Fitting a nanobody to the helices of a FadR family regulator

A protein surface that mixes greasy side chains with charges of both signs asks two things of a binder: cover the hydrocarbon snugly, and give nearby charges suitable partners. That was the problem at this mostly helical site on a DNA-binding FadR family transcriptional regulator from Bradyrhizobium daqingense. Every structure and binding effect described here was computed, and none was measured.

The target sequence, possibly a single domain, was: MLDVSRTALREAIRSLEIAGIVEMRKGSRGGAFITRSGAGQVTRTFRGMLDFVSLATLLEARLMVMDAVARAACERAKSADIERLSRNVAGTIELTRQGRYEERTLKAVEFSTLLGNSTGNQVMSAILEAMASVIRRFVLIAGPHAHDPVIASRLRLIEQIKAKVPRALVRRCAVT

The starting nanobody was: EVQLVESGGGLVQAGGSLRLSCVASGIDLEDRIIAWYRQPPGNERDWVATIYRSFKEYADSVKGRFTVSRDNAKNTLYLQMNSLEPEDTATYYCWDYKNQIWGQGTLVTVSS

The predicted pose of the binder on its target:
Amino acid sequence: MLDVSRTALREAIRSLEIAGIVEMRKGSRGGAFITRSGAGQVTRTFRGMLDFVSLATLLEARLMVMDAVARAACERAKSADIERLSRNVAGTIELTRQGRYEERTLKAVEFSTLLGNSTGNQVMSAILEAMASVIRRFVLIAGPHAHDPVIASRLRLIEQIKAKVPRALVRRCAVT
Amino acid sequence: EVQLVESGGGLVQAGGSLRLSCVASGIDLEDRIIAWYRQPPGNERDWVATIYRSFKEYADSVKGRFTVSRDNAKNTLYLQMNSLEPEDTATYYCWDYKNQIWGQGTLVTVSS
């Protein structure tokens, strides 16, 4: 790892703690530990999860999951799902206009939840929401005004779901 | 230089219709997120509609009465306003999301 200030390291660990991935323990054997929150897998994957706290690895996993979600949404999304997604993106654009960038990050998490719901599979919604929440922590640390929410990509995804063209949608969503 | 120029505003009676235009220069509207906003007298700008390619979304207050469209050959965005009400009185602006640039606005007055 390159030189990182002690403050930058603490802020990164704090972001993971807020996301429920890590908890801090005190004492001579203290430090950052993977929580049992939501998973019940802390013992099995504790050391392994610390090795997987890479943003790059998380973004790769999200891309792979998004591919499957996009296919399912094309087959299963209803008019109400498309309406909710569309309003979320319109709201995101308005928050951008107002310079309300922190609130905009919450719209990104909501978008992921709505997209998961459009598949009819509650597990997909939970997975997408969890990934989006962790990514949001990194965005808040980096400065939410500096992060492009990739709005054009979200709009293209909505178009493809509305058109119900699974093969073309899969290719475009994978790029997002 | 990027410019957006609105036109087509004017005085219209309640129940009437108007079509606003937003002509763009310095950018190509074909693959651009553009929105219509309106500013009623003494108030802040309110979102009206957004268009991106085939995506269109409207504020609840205008849904079913207003339609946004784009003519790529003329690099022009349109807002068709039907069944106008006095509360639709405002200065109407188009806005480019990417550059955060506003047009100068066009005034619409709806009389009762």

Residues are numbered sequentially along each chain, without an antibody numbering scheme. All mutations were in the nanobody, and each mutant was built from and compared with the best design so far.

I33W/Y52W/Y97S was far less likely to bind than the start, by the model. The binder's Ile33, Tyr52 and Tyr97 had together covered the target's Ile93, Ile151 and Leu155. Enlarging the first two while stripping the ring from the third may have spoiled that fit, and no reliable pose emerged.

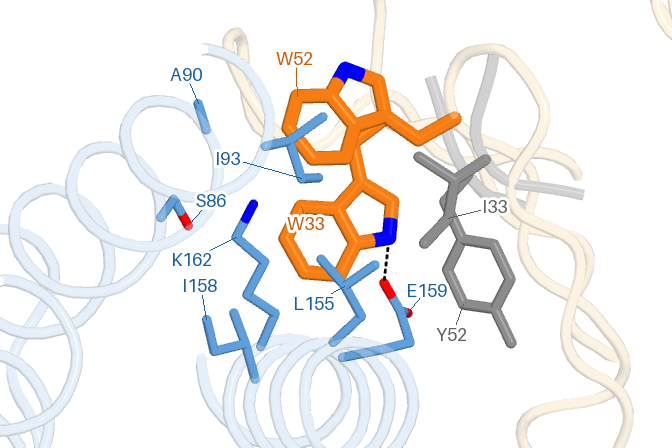
Y52W and I33W near target Ile93, Leu155 and Ile158, with old side chains gray, new ones orange and target residues blue. Each close-up shows one of several predicted models, with close polar atoms joined by dashes; a bond that most other predictions lack is treated as absent in the text.

T50S/Y52P/Y58T also scored far below the start, with no convincing placement. Binder Thr50 and Tyr58 had only grazed the target, but Tyr52 had lain against target Ala152, Leu155 and Arg156. Proline lacks that reach and constrains the backbone, making it a plausible culprit.

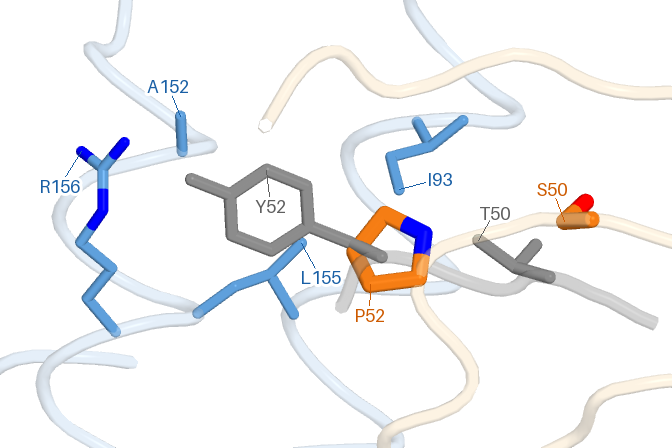
Y52P and T50S with target Ile93, Ala152, Leu155 and Arg156.

I34L/R53E/E57Y was predicted to strengthen binding and became the best design so far. In CDR2, Arg53 had paired with target Glu159 but sat beside the like-charged Arg156; Glu53 turned that repulsion into a salt bridge. Tyr57 gave up glutamate's salt bridge to target Arg87, instead spreading over Glu83, Ser86, Arg87 and Ala90 and hydrogen-bonding to Glu83. Position 34 made no lasting contact either way.

Nearby, the binder's Lys63 gained a salt bridge to target Glu83, while its Ser54 lost a backbone hydrogen bond to Glu159. Better charge matching and broader packing could both have helped.

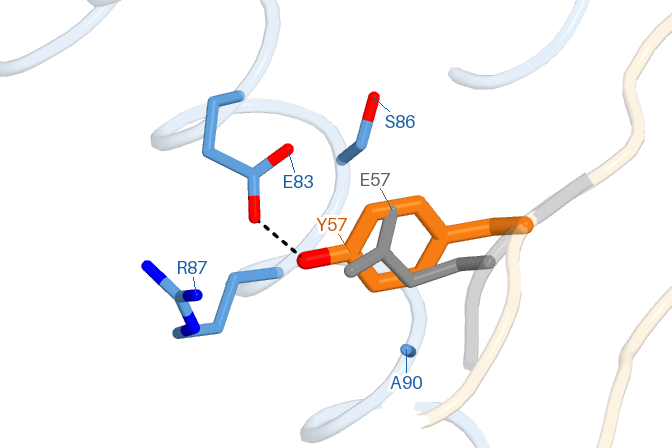
E57Y with target Glu83, Ser86, Arg87 and Ala90.

I33L/E53D/F55L was expected to reduce affinity sharply, and its pose was unresolved. These conservative swaps all changed shape. Aspartate might have fallen short of target Arg156, and leucine lacked the flat face that binder Phe55 had set against target Ser86, Leu155, Ile158 and Glu159.

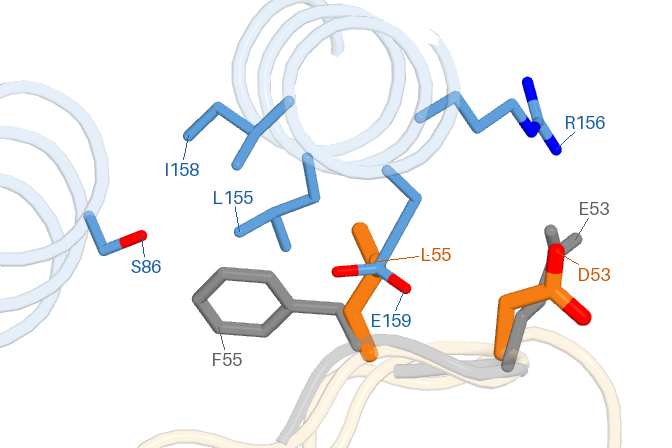
F55L and E53D overlaid on the earlier pose, with target Ser86, Leu155, Arg156, Ile158 and Glu159.

With E53D/Y57R/Y97R, predicted affinity was much lower and the docking uncertain. Binder Tyr97, in CDR3, had by then been touching target Ile93, Thr96, His147 and Ile151 and hydrogen-bonding to the Asp148 backbone. Arginine probably suited that partly greasy patch poorly, while at position 57 it risked repelling target Arg87.

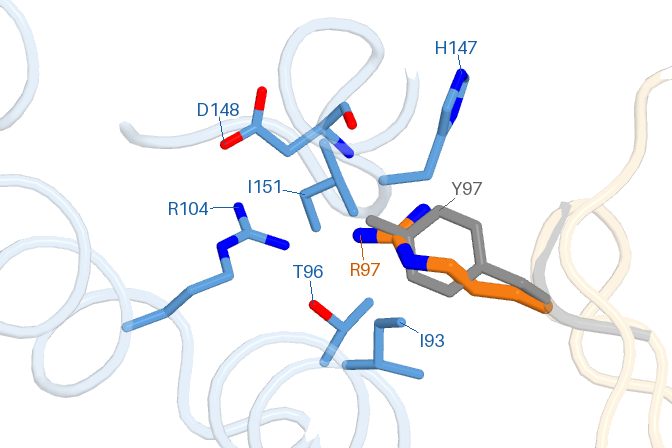
Y97R overlaid on the earlier pose, with target Ile93, Thr96, Asp148 and Ile151.

T50Q/F55L/Y97F scored far below the best design so far. Without a hydroxyl, Phe97 lost the hydrogen bond to target Asp148, and it also left His147. Leu55 no longer reached target Ser86, and binder Tyr57 lost its hydrogen bond to Glu83. Gln50 picked up contact with target Ala90, but the binder's Trp47 lost it, suggesting a trade with little benefit.

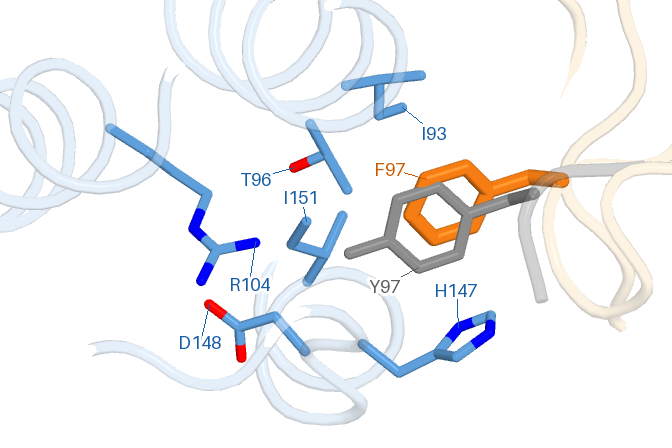
Y97F with target Ile93, Thr96, His147, Asp148 and Ile151.

Y52F/K98D/N99L was expected to enhance affinity, and all three mutations were carried forward. Phe52 kept the packing on target Ala152, Leu155 and Arg156 while dropping the hydrogen bond to Arg156, so the hydroxyl appeared dispensable here. Asp98 merely brushed target His147, and Leu99, like the residues originally at both positions, had no steady partner. These contacts did not explain the gain.

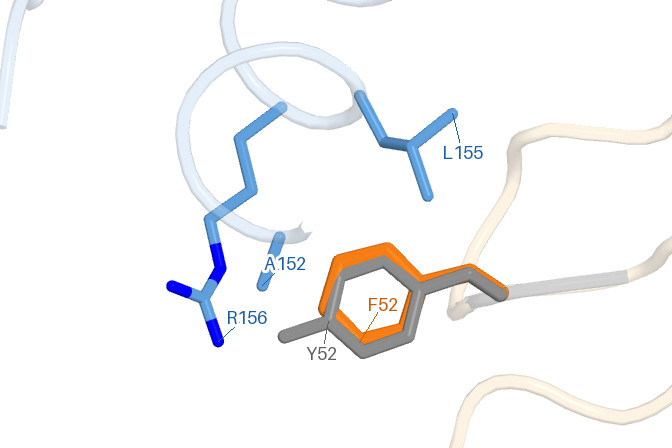
Y52F with target Ala152, Leu155 and Arg156.

E53Q/S54R/D98Y was predicted to weaken binding. Neutral Gln53 surrendered the salt bridge to target Arg156. Arg54 might have seemed a natural partner for target Glu159, yet it hardly reached it, whereas the small serine had made a hydrogen bond. Tyr98 settled against target His147, apparently without making up the difference.

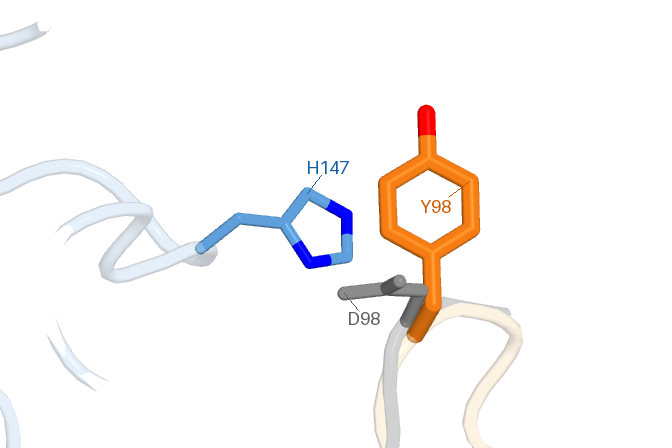
D98Y with target His147.

For F52L/E53I/F55L, predicted affinity was far lower. The mutant removed both binder rings that had flanked target Leu155, along with the charge facing Arg156, and the model could not place it with confidence. Hydrophobicity alone seemed a poor substitute for shape and charge.

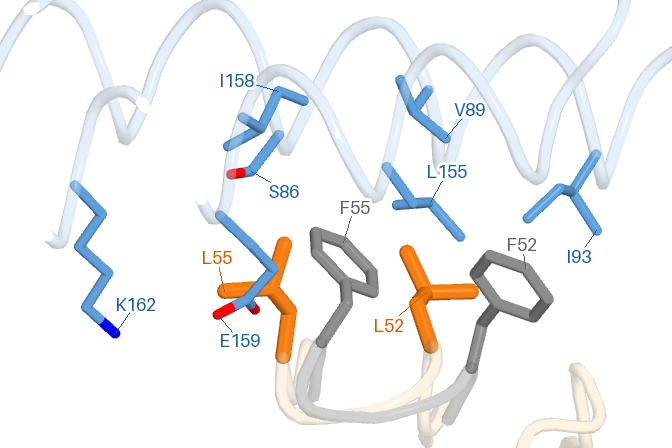
F55L and F52L near target Ser86, Leu155, Ile158 and Glu159.

F52E/E53W/F55R was much less likely to bind, by the model, and had no dependable pose. It put charges where binder rings had covered target Leu155 and Ile158, and a ring where a charge had met Arg156. Burying those charges would probably have cost favorable interactions with water.

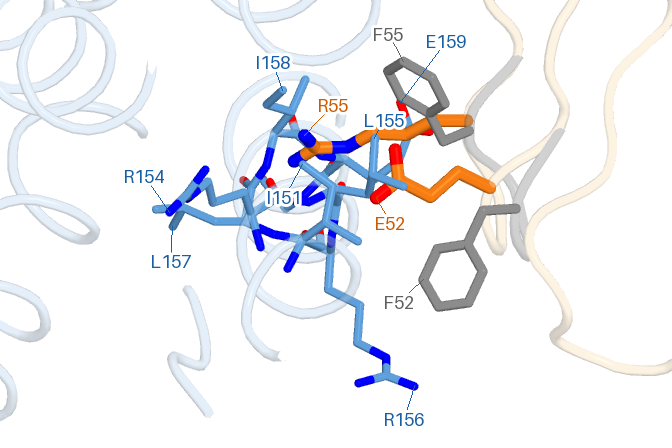
F55R and F52E overlaid on the earlier pose, with target Leu155, Arg156, Ile158 and Glu159.

T50S/S54V/Y97T was predicted to weaken binding greatly, leaving the complex ill defined. Valine could not reproduce the side-chain hydrogen bond from binder Ser54 to target Glu159. Thr97 retained a hydroxyl, but was probably too short to reach the target's Asp148 backbone as tyrosine had.

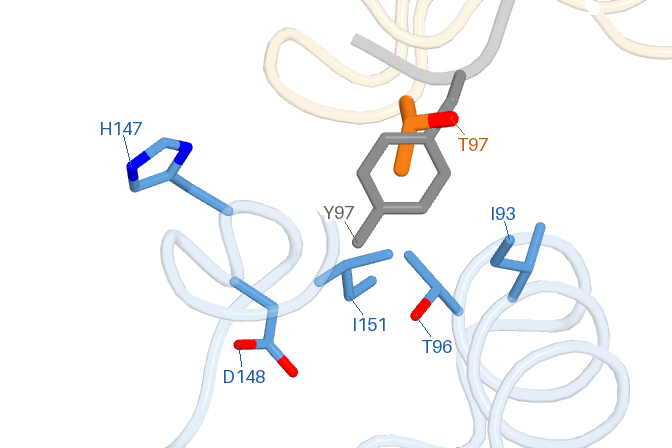
Y97T with target Ile93, Thr96, Asp148 and Ile151.

I33R/Y57K/Y97R scored far lower too, without a trustworthy pose. Three packing residues became flexible cations. Binder Ile33 had rested on target Ile151 and Leu155, neither of which could offer arginine a countercharge.

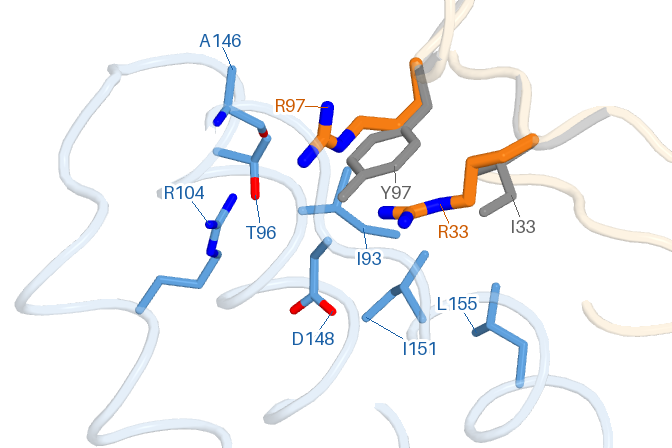
Y97R and I33R overlaid on the earlier pose, with target Ile93, Asp148, Ile151 and Leu155.

F55L/Y57T/Y97K was expected to reduce affinity substantially. Leu55 again missed target Ser86, while Thr57 touched only Ser86, abandoning Glu83, Arg87 and Ala90. Lys97 lay along target Ile93 and Ile151 but lost Thr96 and the hydrogen bond to Asp148. Binder Glu53 also ended up near the like-charged target Glu159. Thinner packing and poorer polar pairing probably both contributed.

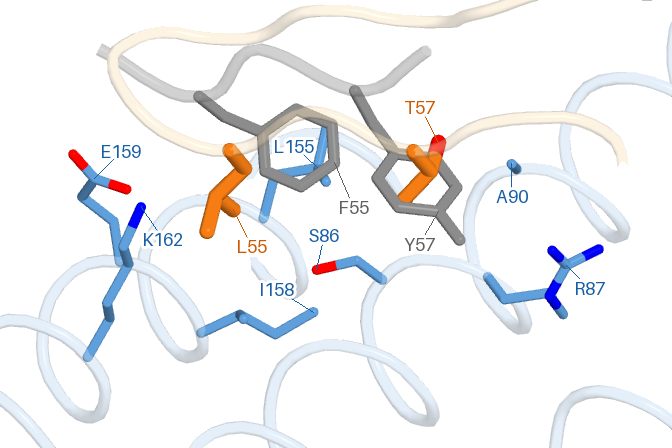
F55L and Y57T with target Ser86, Arg87, Ala90, Leu155 and Ile158.

Predicted affinity fell steeply with F55W/W95Y/D98L, and no clear pose was found. Tryptophan may have crowded the space binder Phe55 had filled, while tyrosine offered less surface than binder Trp95 had laid on target Ile93 and Arg97. Aromatic residues were not necessarily interchangeable.

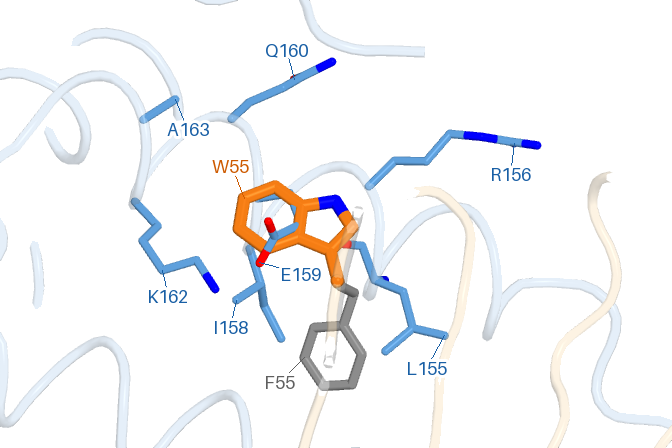
F55W overlaid on the earlier pose, with target Leu155, Ile158 and Glu159.

I33T/S54D/Y57F was far less likely to bind, by the model, which gave no firm placement. Asp54 would have faced the like-charged target Glu159, Phe57 could not hydrogen-bond to target Glu83, and Thr33 brought polarity to a hydrophobic contact. Any of these could have mattered.

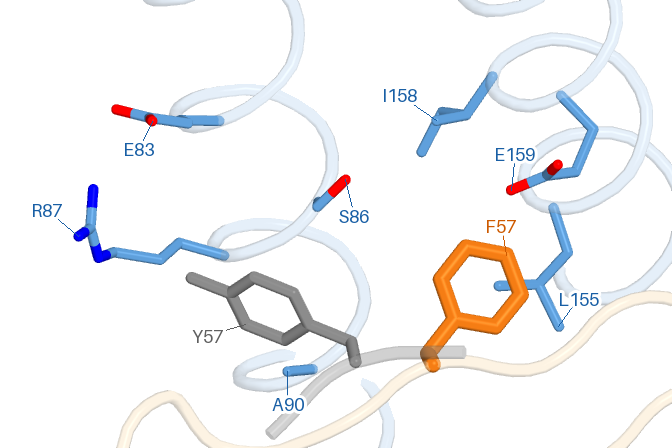
Y57F with target Glu83, Ser86, Arg87 and Ala90.

F52Y/F55Y/Y57K scored far below the best design so far, again with an uncertain pose. Tyr52 had been accommodated earlier, so suspicion fell more on the added hydroxyl at binder position 55 and on lysine replacing the ring that had covered target Ser86, Arg87 and Ala90.

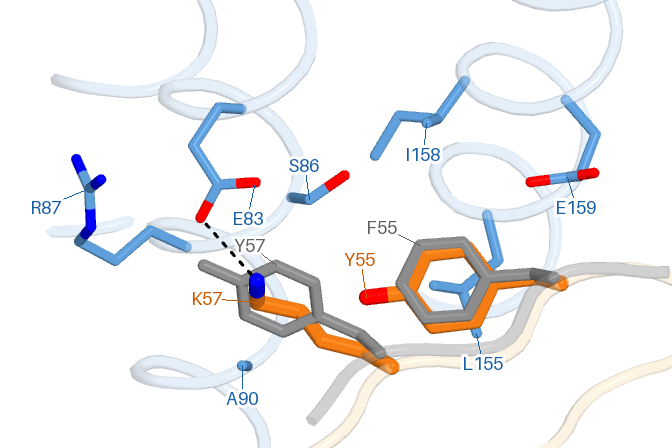
F55Y and Y57K with target Glu83, Ser86, Arg87, Leu155 and Ile158.

I33V/F55Y/D98L was predicted to weaken binding. Val33 preserved the contacts with target Ile151 and Leu155, and Leu98 leaned on His147. Tyr55 hydrogen-bonded to target Ser86 but stopped packing against it and Glu159, and binder Ser54 lost its hydrogen bond to Glu159. Even with a further new hydrogen bond, from binder Tyr97 to target Thr96, the exchange appeared unfavorable.

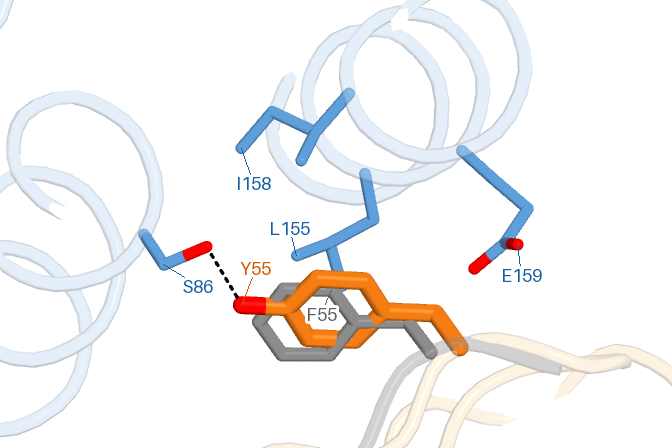
F55Y with target Ser86, Leu155, Ile158 and Glu159.

The best design overall combined I34L/R53E/E57Y with Y52F/K98D/N99L. It scored far above the start, and its interface was predicted with confidence.

Its sequence was: EVQLVESGGGLVQAGGSLRLSCVASGIDLEDRILAWYRQPPGNERDWVATIFESFKYYADSVKGRFTVSRDNAKNTLYLQMNSLEPEDTATYYCWDYDLQIWGQGTLVTVSS

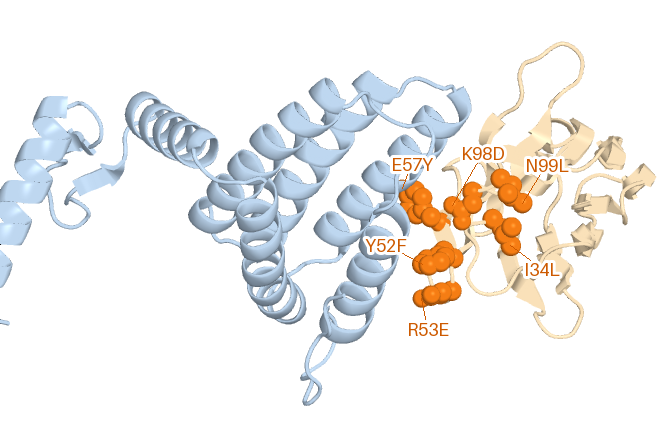
The final complex, with the target pale blue, the nanobody pale orange and side chains that differ from the start as orange spheres.

Mutations always came in groups, so individual preferences remained inferences. The predictions favored a hydrophobic center over target Ile151, Leu155 and Ile158, built from binder Ile33 and phenylalanines at 52 and 55. Beside it, they favored Glu53 facing target Arg156 and the small donor Ser54 facing Glu159. Tyrosines at binder positions 57 and 97 combined packing with hydrogen bonds to target Glu83 and the Asp148 backbone, respectively. Binder Tyr37, Trp47, Trp95 and Trp102 completed the cover along the target helix from Ala90 to Arg97.

The predictions argued against shrinking or enlarging the central rings, putting charges on hydrophobic contacts, or replacing Phe55, Tyr57 or Tyr97 even with close relatives. They favored snug aromatic packing, edged by polar groups of the right charge and reach.